Student: The target is UPF0235 protein A7316_07845, from unclassified Candidatus Altiarchaeales.

Target sequence: MYKCFRESKDGCVVEIEVVPNSKSFKIGYNESSERLRVRVKAPAVKGKANKAVAKALSGLLNAKCEIVAGNLSKKKTVLVRDCDVWEVIKSIRASLEKI

Starting minibinder: NQEEEELEELFAGLSKKEKRKAYRIVSRHFRKFRDYLEKNPGISDSKALKKQETDHRREVQRYKDNPAFAAFLEREMKELVEFFKEMMAAQR

Folding the sequences together gives this model.
């Protein structure tokens, strides 16, 4: 799980994979892909799923989240702006325990 | 429990700026240890974690004159160690 988190001068970078058309917003970890699995209700239309992911993660992390790579792919790179990587890890771990 | 409540009261006296400083320090140690593991792929888990704990103890010692901050930083550093212990165990 530590491999999906990286420090950036602009915040924390997180490698994710998106699962659209889910019943609810959920965070998991995919050991095989080494990516944070983000389930969202939004449909598989790229623009809608991207907006849903950015909004959901921003709410969870109380920080601005932007997709900075992989806009047309389920495998995406997210920038969590102005957050230290440890803050992000703590929030994600707490969310993983609340399923 | 009373001990956990007393620690939270002590940490509540720390400013947001001080807590942010602690998170920045811990995040720097996250990066340093991740880079260390990547450069030393054959290192045993126990040897790597021992180094991490030694580095963290040295960092906390730098703030011995601010006991509330040092205690907060130490708690956060211990949580970082537990995070890496879990991740390294999952890779086996």
């Amino acid at each position: 799980m530590y491999k999906c988190f990286r420090e950036s001068k602009d915040g924390c970078v997180v490698e994710i994979e998106v699962v659209p058309n889910s019943k609810s917003f959920k965070i998991g970890y995919n050991e095989s892909s080494e990516r944070l699995r983000v389930r969202v209700k939004a449909p598989a239309v790229k623009g809608k799923a991207n907006k849903a992911v950015a909004k959901a993660l921003s709410g969870l992390l109380n920080a601005k989240c932007e997709i900075v790579a992989g806009n047309l792919s389920k495998k995406k790179t997210v920038l969590v702006r102005d957050c230290d990587v440890w803050e992000v890890i703590k929030s994600i771990r707490a969310s993983l325990e609340k399923i | 429990n009373q001990e956990e409540e007393e620690l939270e009261e002590l940490f509540a006296g720390l400013s947001k700026k001080e807590k942010r400083k602690a998170y920045r320090i811990v995040s720097r140690h996250f990066r340093k240890f991740r880079d260390y593991l990547e450069k030393n792929p054959g290192i045993s888990d126990s040897k790597a974690l021992k180094k991490q704990e030694t580095d963290h103890r040295r960092e906390v010692q730098r703030y011995k004159d601010n006991p509330a901050f040092a205690a907060f930083l130490e708690r956060e550093m211990k949580e970082l160690v537990e995070f890496f212990k879990e991740m390294m165990a999952a890779q086996r």

Tutor: Every structure and binding outcome here is computed, not measured.

Student: The first candidate is R24K. Binder Arg24, in helix 2, only grazes target Asp84. Is it predicted to bind less well than the starting design, our reference?

Tutor: No, about as well, so the reference stays. Lysine rests against Asp84 but keeps the same charge, which probably makes the swap neutral.

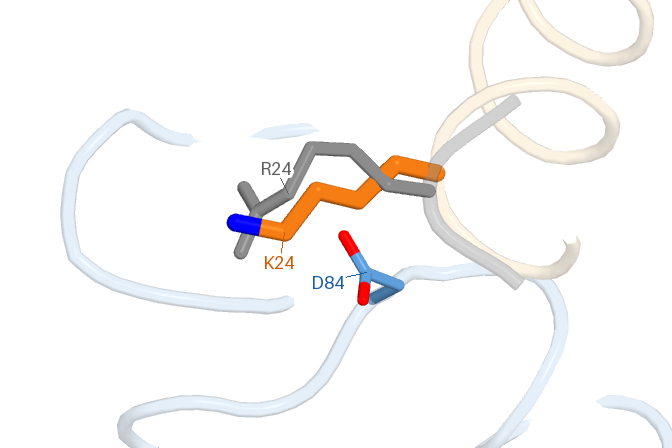
R24K beside target Asp84, with the old side chain gray, the new one orange and target residues blue. These views use one predicted model apiece and draw its polar contacts as dashes; the discussion ignores those that don't recur across predictions.

Student: Next is S27N/R34Q. Ser27 hydrogen-bonds to the backbone of target Val85 and Trp86, while Arg34 contacts target Tyr2, Arg6 and the Phe5 backbone. True or false: the predictions favor this pair.

Tutor: False; they strongly disfavor it. Neither new residue holds a firm contact, and binder Leu37 and Phe84 leave Tyr2. Asparagine may be too long for serine's backbone bonds, though the two effects aren't separated.

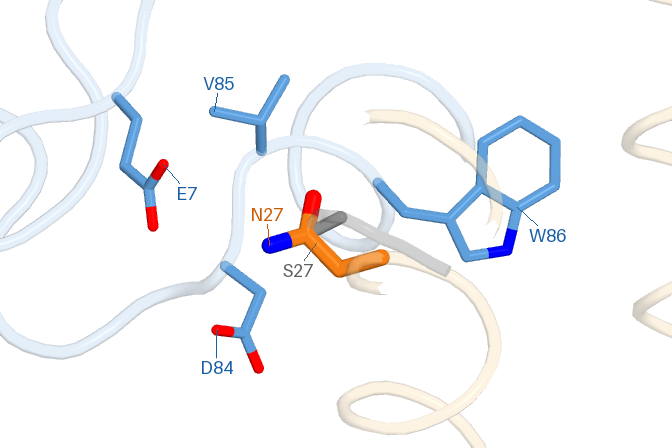
S27N with target Glu7, Asp84, Val85 and Trp86.

Student: Is predicted binding better with F30W/F84L? Both phenylalanines touch target Tyr2, and Phe30 also meets Phe5, Val85 and Ile89.

Tutor: No, about the same. Both positions lose Tyr2, but Trp30 keeps the other three, which may be enough.

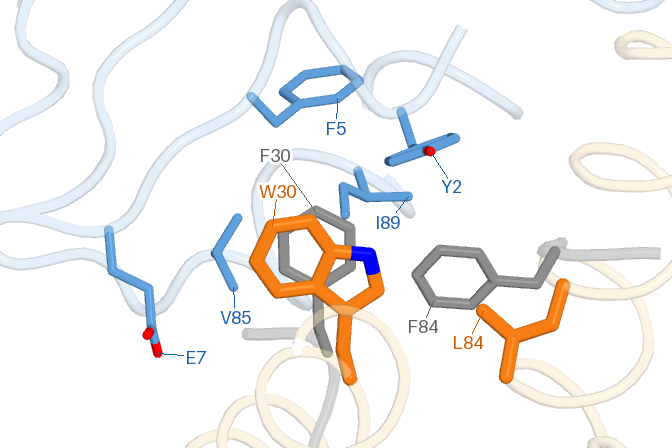
F30W/F84L with target Tyr2, Phe5, Val85 and Ile89.

Student: Binder Tyr23 lies against target Glu87. Would Y23W be expected to bind less well?

Tutor: No, about as well. The larger ring adds target Trp86, but binder Glu79 loses its salt bridge to target Lys90, perhaps offsetting that.

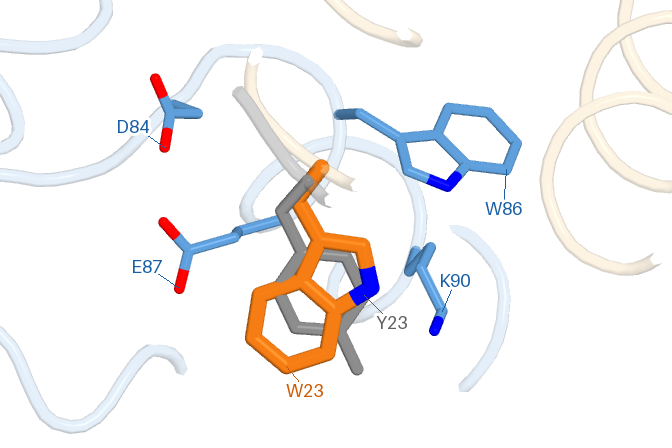
Y23W with target Trp86, Glu87 and Lys90.

Student: In L37M/A90R, Leu37 sits on target Tyr2, and Ala90, in helix 4, hardly reaches target Glu31. True or false: this improves modelled binding.

Tutor: False; it is essentially unchanged. Met37 only brushes Tyr2, while Arg90 meets Glu31 without a salt bridge. A small loss and gain may cancel.

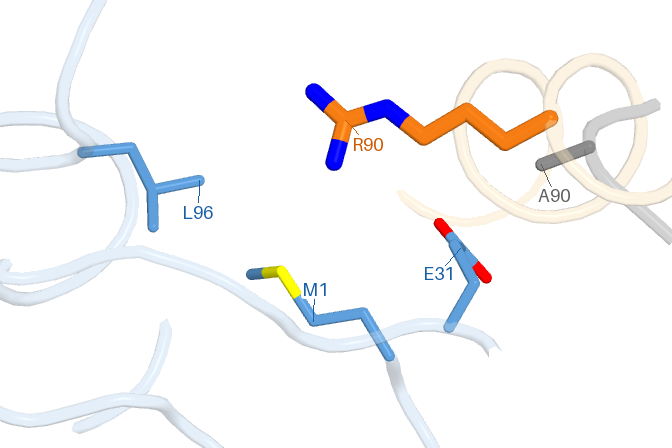
A90R with target Met1, Glu31 and Leu96.

Student: R34K/F84R replaces two residues that touch target Tyr2, including the one bonded to the Phe5 backbone. Is predicted binding better?

Tutor: No, far worse. Neither replacement keeps a steady contact, and binder Leu37 also leaves Tyr2. Putting a charge in place of a ring may disrupt the nonpolar cluster there.

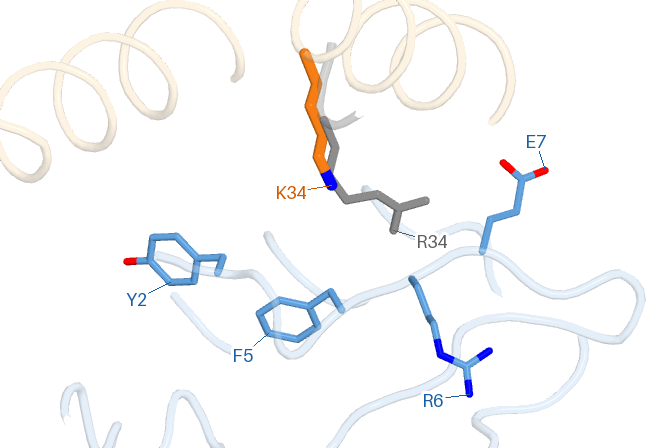
R34K with target Tyr2, Phe5, Arg6 and Glu7.

Student: S27V/F83Y changes the backbone-bonding serine and Phe83, which contacts target Met1, Tyr2, Trp86, Ile89 and Arg93. Would it bind less well in the model?

Tutor: Yes, less well, and in a different pose. Val27 meets target Trp86, Glu87 and Lys90, while Tyr83 keeps only Tyr2 and Trp86. Valine has no hydroxyl, so the binder may have lost an anchor.

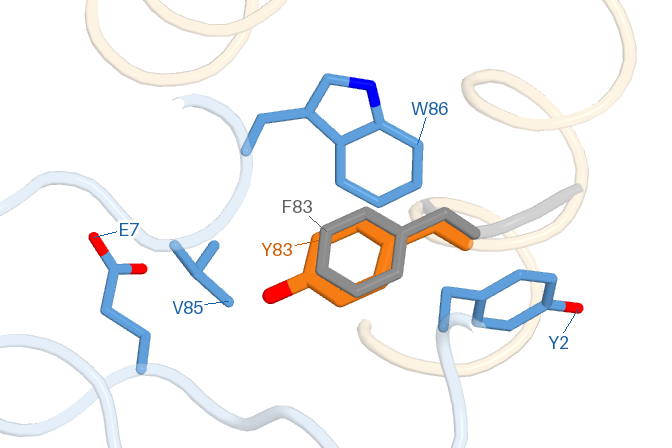
F83Y with target Tyr2, Glu7, Val85 and Trp86, the old binder overlaid on the new pose.

Student: Now R20K/E79M. Arg20 bonds to the target's Asp82 backbone and pairs with Glu87; Glu79 touches target Trp86 and pairs with Lys90. True or false: the predictions favor this.

Tutor: True, and it becomes the reference. Lys20 keeps both interactions and adds a salt bridge to target Asp84. Met79 gives up its predecessor's salt bridge but lies against Trp86 and Lys90. Fuller charge pairing or a nonpolar neighbor for tryptophan could explain the gain.

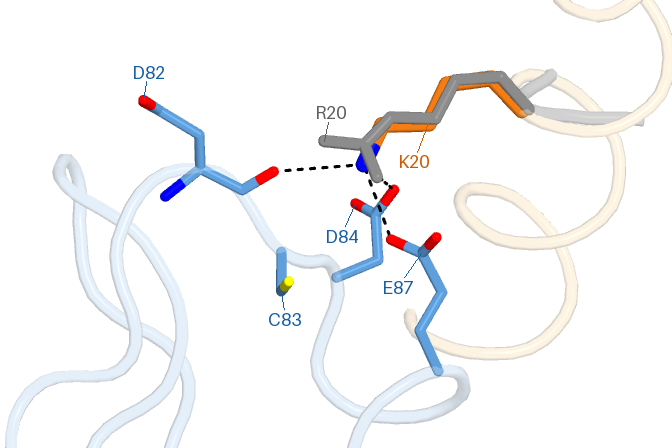
R20K with target Asp82, Asp84 and Glu87.

Student: Is predicted binding better with R31K/R34Q? Arg31 pairs with target Glu7, and Arg34 now touches target Tyr2, close to the positive Arg6.

Tutor: Yes, better, and both mutations carry forward. Lys31 touches Glu7 without a salt bridge, and Gln34 hydrogen-bonds to the Tyr2 and Phe5 backbones, though Lys20 loses its Asp82 bond. Neutral glutamine plausibly relieves repulsion from Arg6. It made no steady contact alongside Asn27, so context seems to matter.

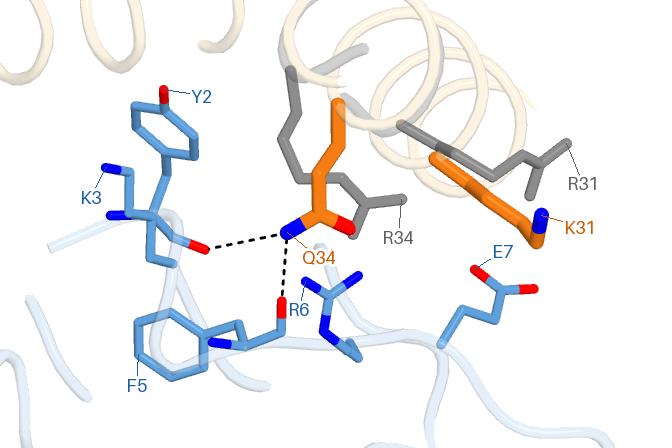
R31K/R34Q with target Tyr2, Phe5, Arg6 and Glu7.

Student: Binder Gln91 rests on target Lys3. Would Q91E be expected to bind less well?

Tutor: No, about as well, and it isn't kept. Glutamate pairs with Lys3 but sits near target Glu34, so attraction and repulsion may balance.

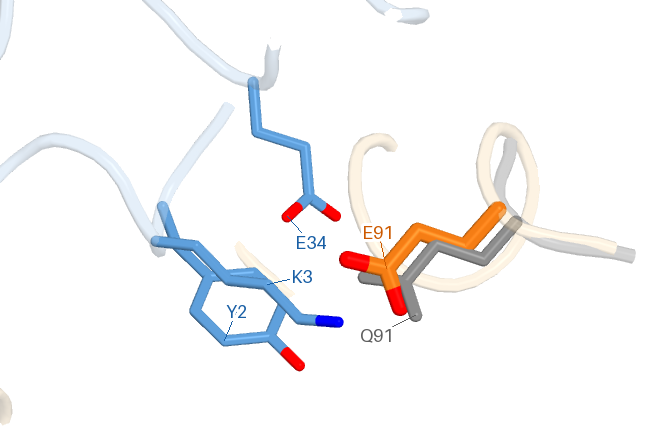
Q91E with target Lys3 and Glu34.

Student: S27V/E38W replaces the serine bonded to the target backbone and the glutamate paired with target Arg6. True or false: this helps modelled binding.

Tutor: False; it hurts greatly. Val27 touches target Glu7, Asp84 and Val85, and Trp38 finds no lasting partner. Nonpolar bulk apparently can't replace those polar links.

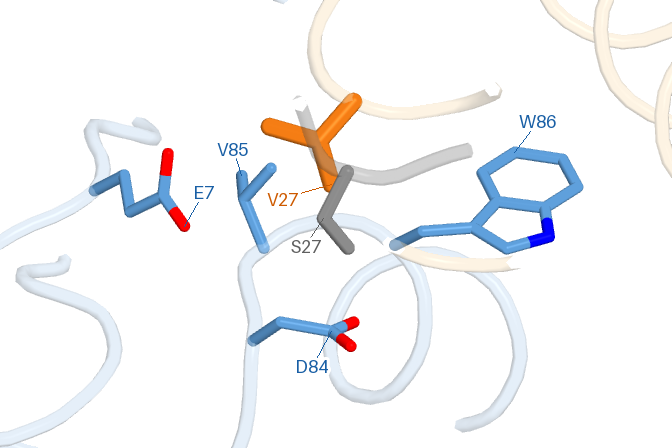
S27V with target Glu7, Asp84, Val85 and Trp86.

Student: What about K20R/Q34P? Lys20 bridges target Asp84 and Glu87, and Gln34 holds the Tyr2 and Phe5 backbones. Is predicted binding better?

Tutor: No, worse. Arg20 scarcely reaches Asp84, and Pro34 merely touches Tyr2, which binder Leu37 and Phe84 lose. Arginine did pair with Glu87 in the starting design, so I suspect proline, which donates no hydrogen bonds and can bend a helix.

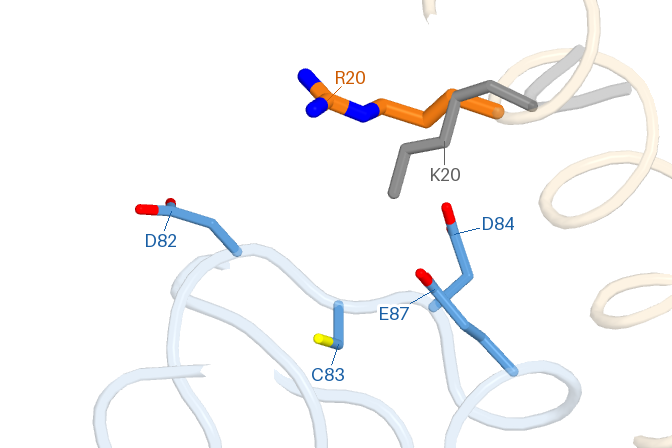
K20R with target Asp82, Asp84 and Glu87.

Student: In F83Y/E86Y, Phe83 contacts target Met1, Tyr2, Ile89 and Arg93, and Glu86 pairs with that arginine. Would it bind less well in the model?

Tutor: Yes, less well. Tyr83 loses Met1, and Tyr86 makes no stable contact. The missing salt bridge or a hydroxyl in nonpolar surroundings could be responsible.

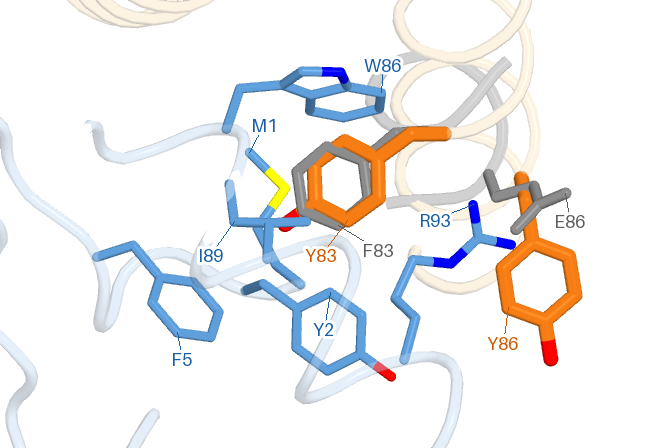
F83Y/E86Y with target Met1, Tyr2, Ile89 and Arg93.

Student: For K31R/F84H, Lys31 touches target Glu7 and Phe84 touches target Tyr2. True or false: the predictions favor it.

Tutor: False; it is strongly disfavored. Arg31 regains the Glu7 salt bridge and His84 still meets Tyr2, though binder Gln34 loses its Phe5 bond. The contacts hardly explain so large a drop. Since leucine was tolerated at 84 in another pair, histidine's polarity may matter.

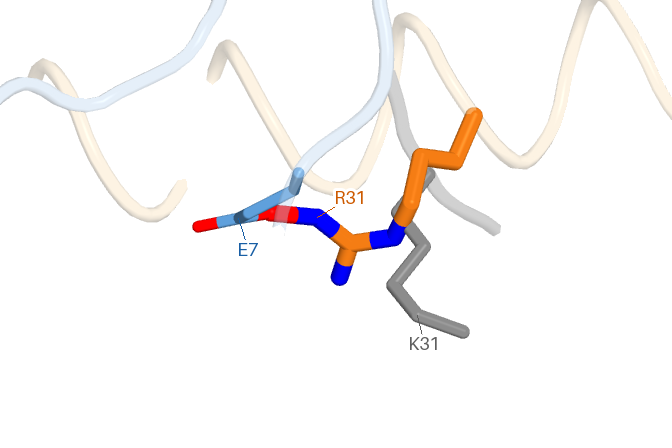
K31R with target Glu7.

Student: Is predicted binding better with F83S/M87Y? Both old residues cover target Met1 and Tyr2, with Phe83 also reaching Ile89 and Arg93.

Tutor: No, far worse. Ser83 hydrogen-bonds to Tyr2 and Arg93, and Tyr87 meets Tyr2 and Lys3, but neither touches Met1 or Ile89. The new bonds probably can't repay the loss of a large nonpolar ring.

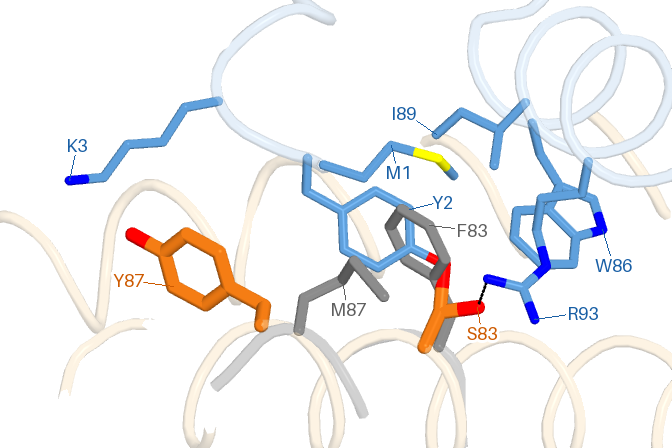
F83S/M87Y with target Met1, Tyr2, Lys3, Ile89 and Arg93.

Student: Would M87S alone, replacing that methionine on target Met1 and Tyr2, be expected to bind less well?

Tutor: No, better, and it is kept. Serine retains both contacts, and binder Gln34 now also rests against Tyr2. A smaller side chain may let the surfaces settle together, though the contacts don't establish that.

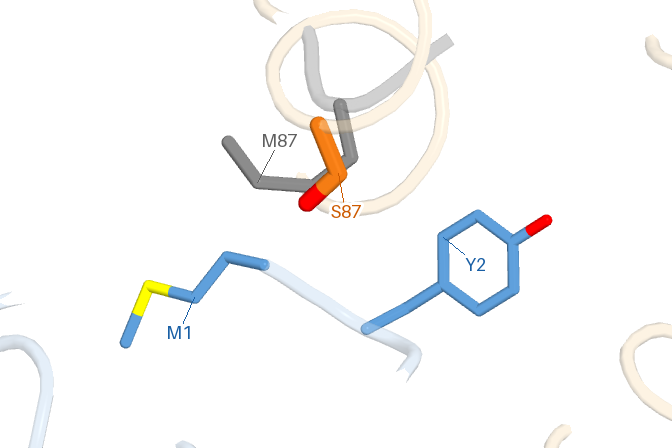
M87S with target Met1 and Tyr2.

Student: Which design comes out best overall?

Tutor: The one carrying R20K/R31K/R34Q/E79M/M87S. It is predicted to bind far better than the start, with a confidently modelled interface.

Final sequence: NQEEEELEELFAGLSKKEKKKAYRIVSRHFKKFQDYLEKNPGISDSKALKKQETDHRREVQRYKDNPAFAAFLEREMKMLVEFFKESMAAQR

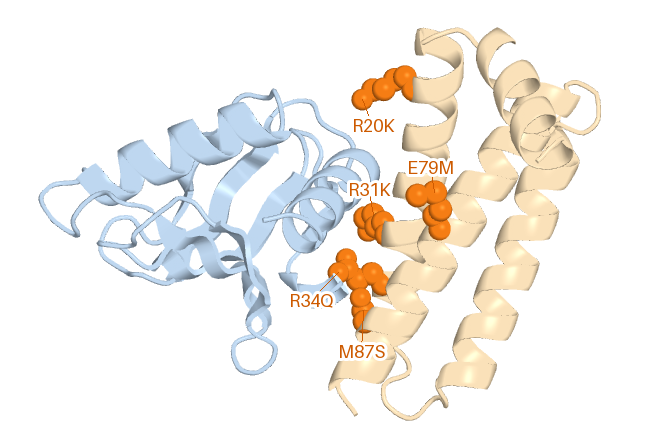
The final complex, with the target pale blue, the binder pale orange and the mutated side chains as orange spheres.

Student: What does this target want from a binder?

Tutor: The predictions favor a nonpolar core supplied by helices 2 and 4. Binder Phe30 and Phe83 cover target Tyr2, Phe5 and Ile89, with Leu37 and Phe84 also on Tyr2. Binder Val26, Met79 and Leu80 surround target Trp86, and a small serine at 87 does better than methionine.

They also favor polar residues that reach the target's backbone: Ser27 for Val85 and Trp86, and neutral Gln34 for Tyr2 and Phe5. Around these sit complementary charges, with binder Lys20 facing Asp84 and Glu87, Lys31 near Glu7, and Glu38, Glu76 and Glu86 paired with target Arg6, Lys90 and Arg93, respectively.

Candidates fare worse in the predictions when they replace Ser27 or Phe83, put arginine or histidine at 84, put lysine or proline at 34, or trade Glu38 or Glu86 for an aromatic ring. All those mutations come in pairs, so individual blame remains uncertain.